# A minibinder against a fish TNF receptor family protein

The target is tumor necrosis factor receptor superfamily member 6-like from Cyprinodon variegatus: MIRVTHCSPSPCVPIHVFTVGFVLVGSGSTCRPREYTTRDGQCCPMCQEGKVVGKDCTAGSGTRCIPCETGTYMNKPNGLNSCFSCSSCDSGSGLSIKQNCTSKSDTVCDVLHGYFCKSWTDSSGCSTAAKHSACKPGQRIKHPEGSSTSDVVCSNGSKRHRHTLRAPFLGLAAAIGLLLVKGV

The starting minibinder has 66 residues: QPSSSKYSEDEYYIYQEILKDAKRYLRKQGNKEPFDKETIREYLKEGILDKYFSPQQLEFLRSFLQ

Co-folded model of the target and the binder:
Amino acid sequence: MIRVTHCSPSPCVPIHVFTVGFVLVGSGSTCRPREYTTRDGQCCPMCQEGKVVGKDCTAGSGTRCIPCETGTYMNKPNGLNSCFSCSSCDSGSGLSIKQNCTSKSDTVCDVLHGYFCKSWTDSSGCSTAAKHSACKPGQRIKHPEGSSTSDVVCSNGSKRHRHTLRAPFLGLAAAIGLLLVKGV
Amino acid sequence: QPSSSKYSEDEYYIYQEILKDAKRYLRKQGNKEPFDKETIREYLKEGILDKYFSPQQLEFLRSFLQ
Repeated sequence: MIRVTHCSPSPCVPIHVFTVGFVLVGSGSTCRPREYTTRDGQCCPMCQEGKVVGKDCTAGSGTRCIPCETGTYMNKPNGLNSCFSCSSCDSGSGLSIKQNCTSKSDTVCDVLHGYFCKSWTDSSGCSTAAKHSACKPGQRIKHPEGSSTSDVVCSNGSKRHRHTLRAPFLGLAAAIGLLLVKGV
Repeated sequence: QPSSSKYSEDEYYIYQEILKDAKRYLRKQGNKEPFDKETIREYLKEGILDKYFSPQQLEFLRSFLQ
């Protein structure tokens, strides 16, 4: 019996021949990890990142893998015959390019200043962003400003009319200790 | 999360990448979030994704979304 070739350190699960007791279809895969099933039911070695299947394996040769074309990528071992399209980072939606697409990895988007990321993906960074909120009249941004991962938080602070921050009242607040001393 | 009894870890990660690409494509076509599983399933039935994805990628989506 000739197995699908290049089974790695462990024996391949045989899926040919009507040998009694070889039940190859279970709750797992008939193929080993890092193998894919062809339409004819054969197990073939997967292609590595940056490549996809050009030609399925045969009894005498392993899988023929071809590199992803420009503008496409493949970031996982696979048995696919086409690569994924590279993402773009839409600046009108608050995204910017952090890393360009390569044959092995998608474009990674980051967030433009004034926006925060609403959702992330492991392979592409930020996928959607939103503008930082504008505070209502009479409110101001709390002291941690909005960041690339968080919105601003607004508080009811009148910067210009809140006398608790003016020197006279702050002086009186600081001088409350002085006033206590003043009761000398 | 996929049913662990039905799919390998490698297949699940490939599905996640295909799903990400599907959502991106649908968004570019002017469709609005959210792209939940039921919505993607309906787009598959309507054939909207057929022009963009290979038959193999469509099969992955169908299998994981059922």

The site consists mostly of loops. There the target offers aromatic and aliphatic side chains (Met46, Tyr73, Leu80, Phe84), neutral polar groups (Asn75, Asn78, Asn81, Ser82, Ser85) and charges (Arg34, Lys76, Asp106).

Every structure and binding outcome described here is computed rather than measured. Each design is made from, and compared with, the best one so far, called the parent. Substitutions always refer to the binder. The first parent is the starting sequence, which cannot be placed on the target with confidence.

1. With D21N and Q57M, predicted binding goes up sharply. A defined pose appears, in which binder Asn21, on helix 1, hydrogen-bonds to target Tyr73 and rests against target Phe84. Binder Met57, on helix 4, covers target Leu80 and Phe84. A neutral amide and a flexible nonpolar chain plausibly suit this hydrophobic patch better than the more polar originals, though their contributions cannot be separated. This design becomes the parent.

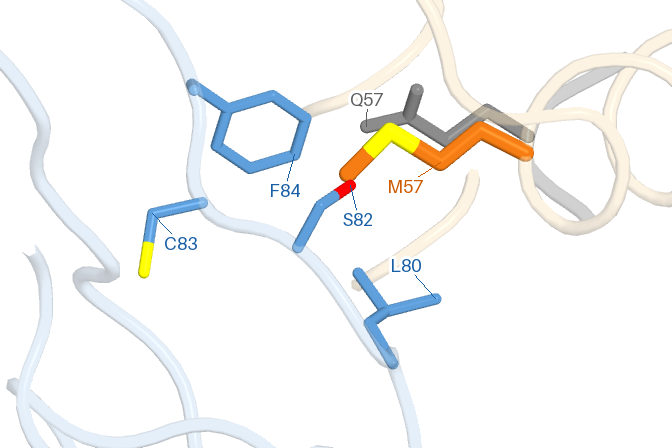
Q57M beside target Leu80, Ser82, Cys83 and Phe84, with the old side chain gray, the new one orange and target residues blue. The close-ups each come from a single predicted structure, whose polar contacts are dashed; the text goes by what most predictions agree on, which may be fewer bonds.

2. E17I with E33V seems to hurt predicted binding badly. In the parent, Glu17 on helix 1 hydrogen-bonds to target Tyr73 and Asn75 and lies against target Phe84, whereas the binder's loop residue Glu33 makes no lasting contact. Isoleucine cannot supply those hydrogen bonds, so E17I is the likelier reason that no reliable pose remains.

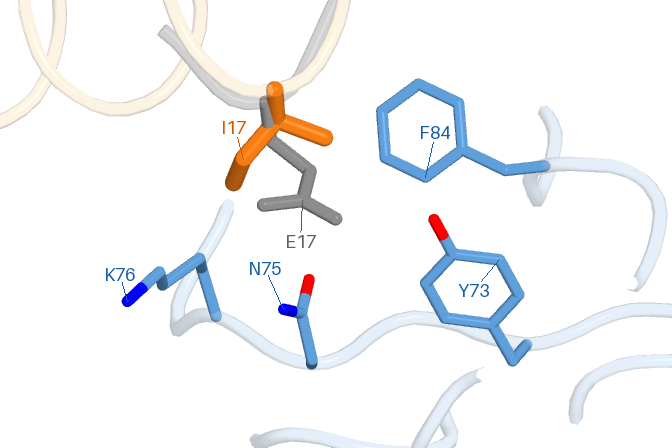
E17I, laid onto the parent's pose, with target Tyr73, Asn75, Lys76 and Phe84.

3. What happens to predicted binding with D10F and E17Y is that it falls steeply. Binder Asp10, on helix 1, ordinarily forms a salt bridge with target Arg34 and hydrogen-bonds to its backbone. Aromatic rings now replace both this carboxylate and that of binder Glu17, probably removing polar anchors, and the binder's placement becomes uncertain.

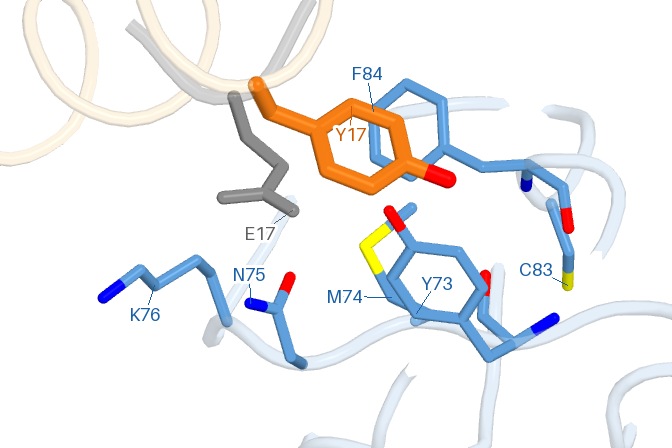
E17Y, laid onto the parent's pose, near target Tyr73, Asn75, Lys76 and Phe84.

4. With I14F and Y25W, modelled binding goes far down. Both lie on helix 1. Binder Phe14 touches target Lys76, Asn78 and Leu80, as isoleucine does, but binder Trp25 loses the tyrosine's hydrogen bond to the backbone of target Ser85. The pose shifts, perhaps to accommodate the larger rings, and binder Asp10 leaves target Arg34 and Met46. New hydrogen bonds from binder Glu17 and Lys20 apparently do not compensate.

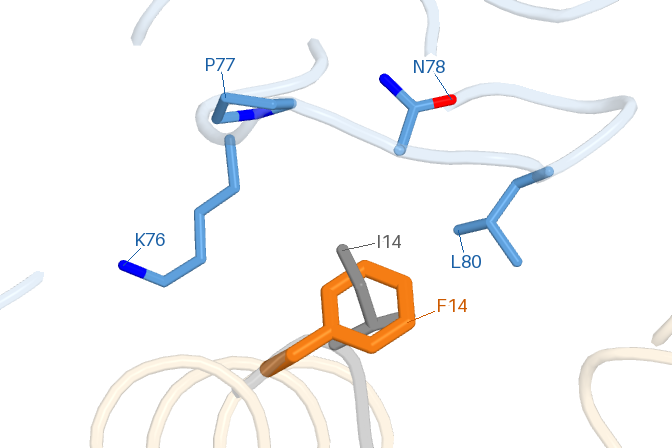
I14F with target Lys76, Pro77, Asn78 and Leu80.

5. I14R, R27N and Q56V together seem to hurt modelled binding severely. No dependable pose survives. Arginine puts a charge where binder Ile14 meets target Leu80, and valine cannot reproduce the hydrogen bonds from binder Gln56, on helix 4, to the backbone of target Gly79 and Asn81. Either could explain the loss, while binder Arg27 only grazes target Thr128 and probably matters less.

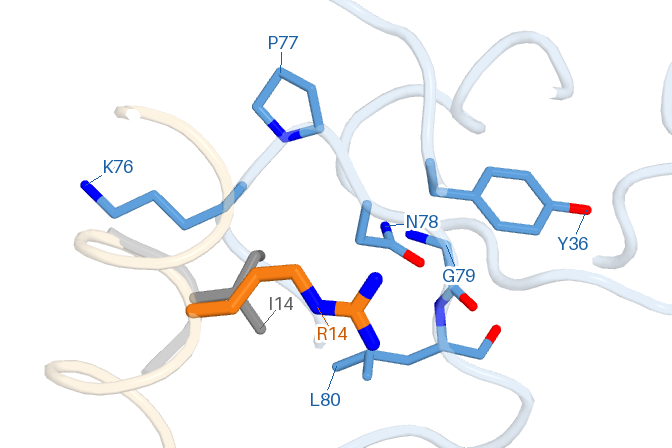
I14R, laid onto the parent's pose, near target Tyr36, Lys76, Asn78 and Leu80.

6. What K20R and S54G do to predicted binding is lower it. On helix 1, binder Arg20 keeps the lysine's salt bridge to target Asp106 and adds hydrogen bonds to target Tyr73, Ser123 and Ser124. However, binder Gly54 loses the serine's hydrogen bond to target Asn81, and binder Met57 slips off target Leu80. A more flexible loop before helix 4 may cost more than the arginine gains.

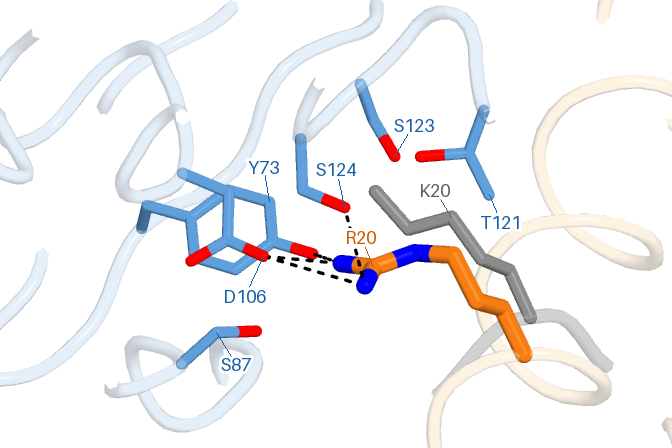
K20R near target Tyr73, Asp106, Thr121, Ser123 and Ser124.

7. With E17I, R27Y and M57I, computed binding goes down sharply. The pose is again unresolved. The hydrogen bonds of binder Glu17 are removed, and a rigid, branched isoleucine may fit target Leu80 and Phe84 less well than methionine. E17I is shared with design 2, which strengthens the suspicion against it without isolating it.

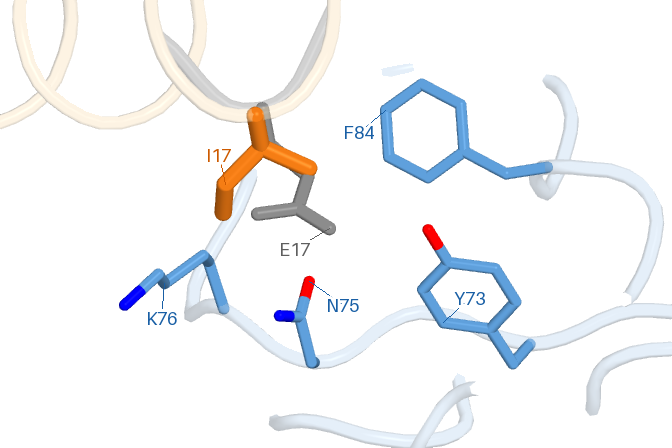
E17I, superimposed on the parent's pose, with target Tyr73, Asn75, Lys76 and Phe84.

8. D10L with E17M seems to hurt predicted binding. A pose persists, with binder Leu10 against target Met46, Lys76 and Pro77, and binder Met17 against target Tyr73 and Phe84. Gone are the salt bridge to target Arg34 and the hydrogen bonds made by both acids. Nonpolar contact appears to be only a partial substitute for these directional interactions.

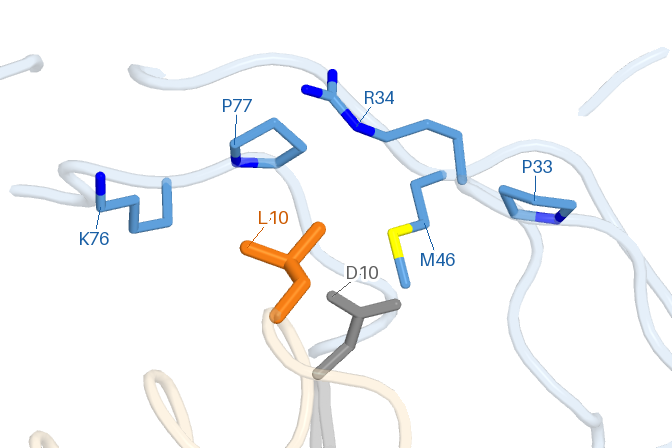
D10L with target Pro33, Arg34, Met46, Lys76 and Pro77.

9. What happens to modelled binding with D10E, E17N and E59N is that it drops greatly. The binder has no trustworthy placement. Its Glu10 retains the charge but is longer, its Asn17 may fall short of target Tyr73 and Asn75, and its Asn59, on helix 4, cannot keep a salt bridge to target Arg39. Polarity alone seems insufficient when reach and charge change.

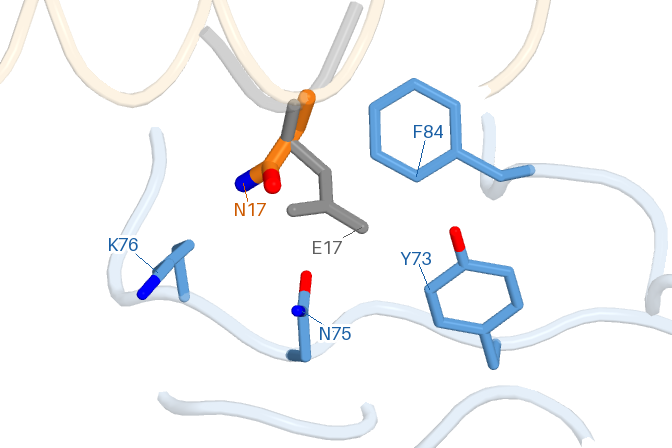
E17N, laid onto the parent's pose, with target Tyr73, Asn75, Lys76 and Phe84.

10. With D10S and I18D, expected binding goes far down. Serine has no charge to pair with target Arg34, and aspartate places a carboxylate where binder Ile18, on helix 1, leans on target Phe84. Burying a charge against a nonpolar ring is generally costly, so both substitutions may contribute to the loss of a defined pose.

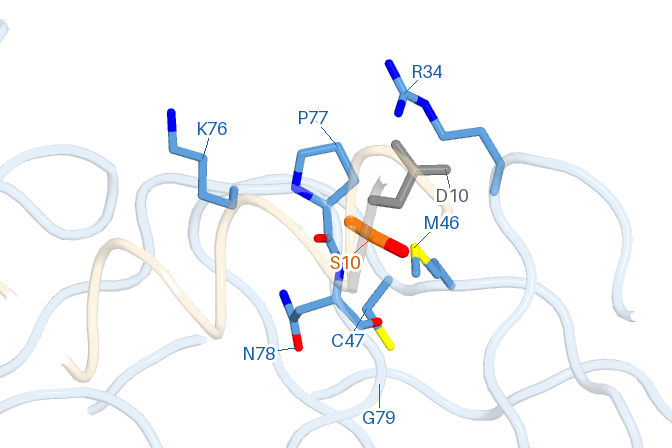
D10S, laid onto the parent's pose, near target Arg34, Met46, Lys76 and Pro77.

11. Y13L with T39I seems to help predicted binding. Neither position, on helices 1 and 2 respectively, holds a steady target contact before or after. Elsewhere, binder Lys20 gains a hydrogen bond to target Tyr73 and touches target Thr121, while binder Glu17 comes near the like charge of target Asp106. The benefit may be indirect, as the contacts do not clearly explain it. This design becomes the parent.

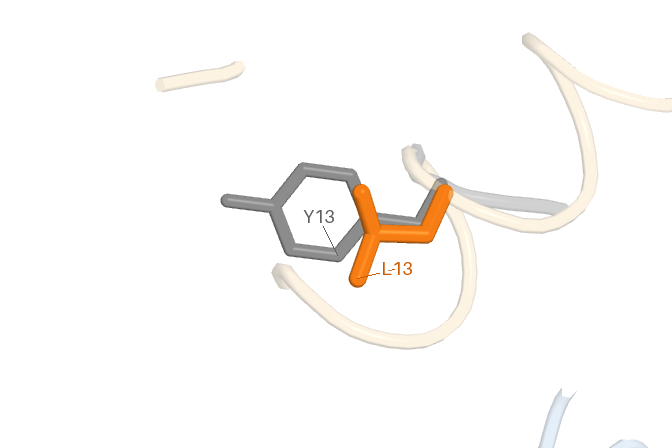
Y13L, with no target residue close enough to be drawn.

12. What E17Q and M57Q do to computed binding is reduce it drastically. Glutamine has the reach of binder Glu17 but lacks its charge, probably weakening the hydrogen bonds to target Tyr73, Asn75 and Ser123. M57Q restores the starting residue, removing the methionine that lies against target Ser82 and Phe84. No reliable pose remains, so binder Asn21 does not suffice under these changes.

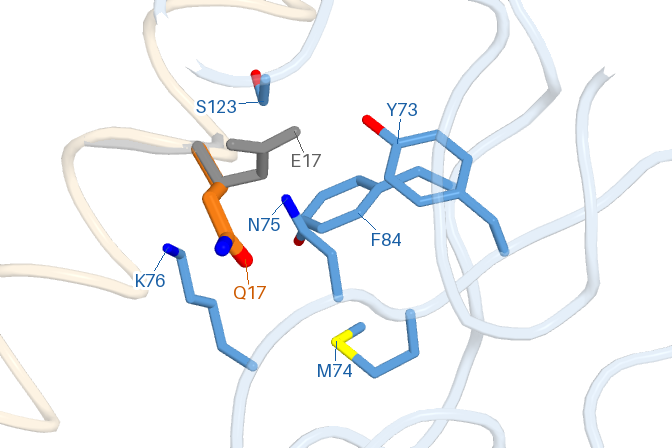
E17Q, laid onto the parent's pose, near target Tyr73, Asn75, Phe84 and Ser123.

13. With Y7F, N31V and L49F, predicted binding goes up. Binder positions 7 and 31 lie in loops and 49 on helix 3. The old Tyr7 only brushes target Thr30, and none of the new residues keeps a target contact. Binder Arg24 gains a salt bridge to target Asp106, while binder Lys20 releases target Tyr73, Thr121 and Ser123. An adjustment within the binder's fold is possible, but the cause is unclear. This design becomes the parent.

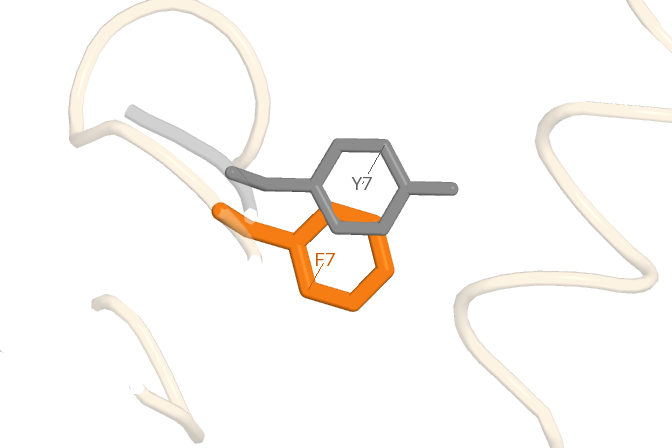
Y7F, with no target residue near enough to be shown.

14. R24S with S54N seems to matter little for modelled binding. On helix 1, binder Ser24 gives up the arginine's salt bridge to target Asp106 and its hydrogen bond to the backbone of target Ser85. Binder Asn54 bonds to target Asn81 in place of Ser82. New hydrogen bonds, from binder Glu17 to target Ser123 and from binder Lys20 to target Tyr73 and Ser124, may offset the losses. The parent is retained.

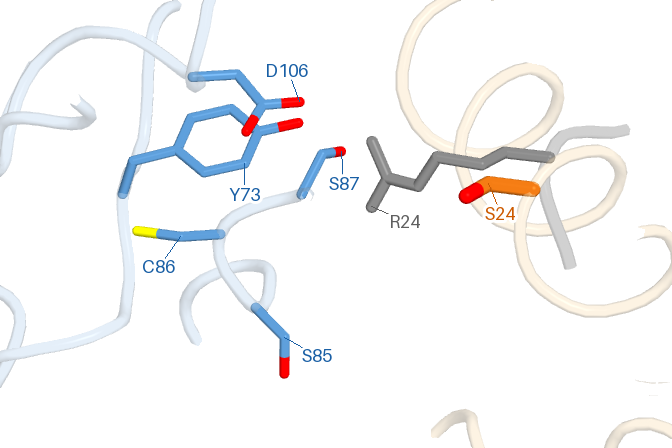
R24S with target Tyr73, Ser85, Cys86, Ser87 and Asp106.

15. What happens to predicted binding with E17K, K20P and R24L is that it plunges. The binder's charge is reversed at position 17, both salt bridges to target Asp106 are removed, and proline enters helix 1, where it is likely to disrupt backbone hydrogen bonding. Any of these could account for the absence of a settled pose.

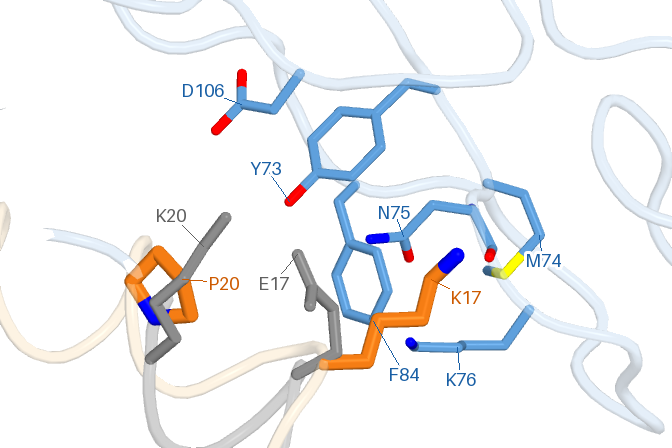
E17K and K20P, laid onto the parent's pose, near target Tyr73, Asn75, Phe84 and Asp106.

16. With E17D, I18L and S54E, computed binding goes down steeply. The pose becomes uncertain. Binder Asp17 keeps the charge but may be too short for target Tyr73 and Asn75. Binder Leu18 presents a different shape to target Phe84, and Glu54 replaces the small binder serine bonded to target Ser82. Even conservative substitutions may be costly here, although none is tested alone.

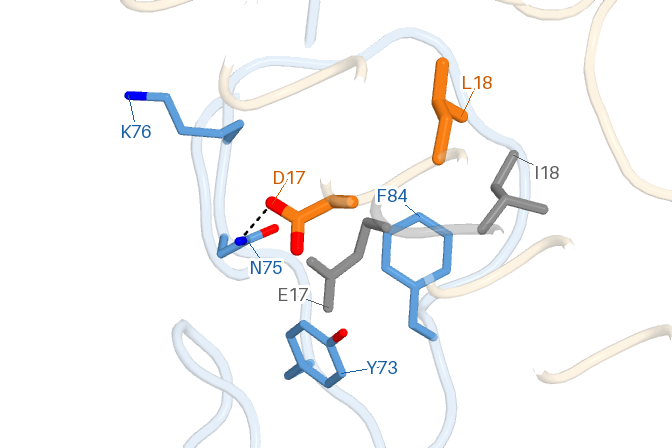
E17D and I18L with target Tyr73, Asn75, Lys76 and Phe84.

17. L13I, E17L and K20V together seem to hurt predicted binding. Binder Ile13 and Leu17 touch target Lys76, binder Leu17 and Phe53 meet target Phe84, and binder Met57 regains target Leu80. Yet the hydrogen bonds of binder Glu17 disappear, as does the salt bridge from binder Lys20 to target Asp106. As in design 8, added packing appears not to repay the polar losses.

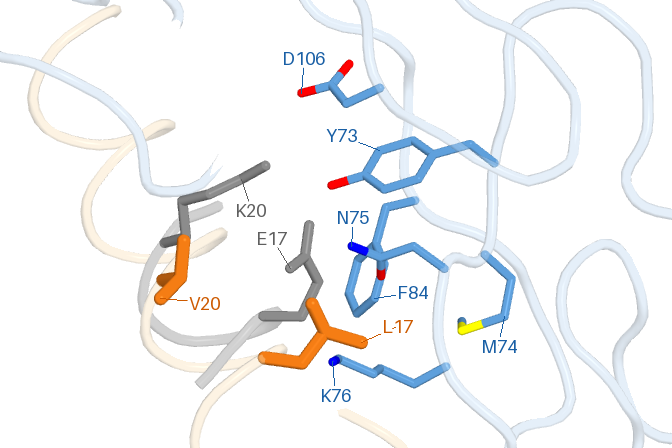
E17L and K20V near target Tyr73, Asn75, Lys76, Phe84 and Asp106.

The best overall is design 13, which carries Y7F, Y13L, D21N, N31V, T39I, L49F and Q57M. Its interface is modelled with confidence, and it is predicted to bind far better than the starting design.

Its sequence is: QPSSSKFSEDEYLIYQEILKNAKRYLRKQGVKEPFDKEIIREYLKEGIFDKYFSPQMLEFLRSFLQ

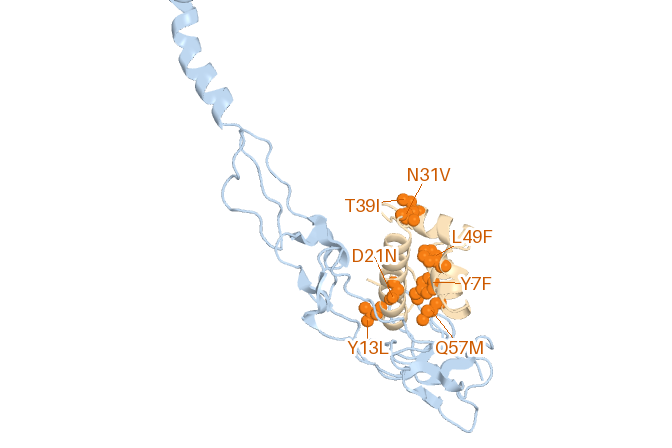
The final complex, with the target pale blue, the binder pale orange and side chains that differ from the start as orange spheres.

The predictions favor a binder that surrounds target Phe84 and Leu80 with nonpolar side chains and anchors that patch with polar ones. Binder Ile14 meets the leucine, while binder Ile18 and Met57 meet the phenylalanine. Beside them, a neutral amide at binder position 21 bonds to target Tyr73, and a glutamate at 17 bridges target Tyr73 and Asn75. Every design that replaces this glutamate fares worse, though always in company with other substitutions.

Around that core, the models favor binder aspartate at 10 for target Arg34, glutamine at 56 for the backbone of target Gly79 and Asn81, a small hydrogen-bonding residue at 54, and a positive charge facing target Asp106. Binder Lys20 and Arg24 both supply that charge, and the arginine appears dispensable when the lysine remains. Nonpolar substitutions away from the interface also help in combination, for uncertain reasons. The predictions argue against putting charges on the hydrophobic patch, introducing bulkier rings or proline along the binding face of helix 1, and trading its polar anchors for extra packing.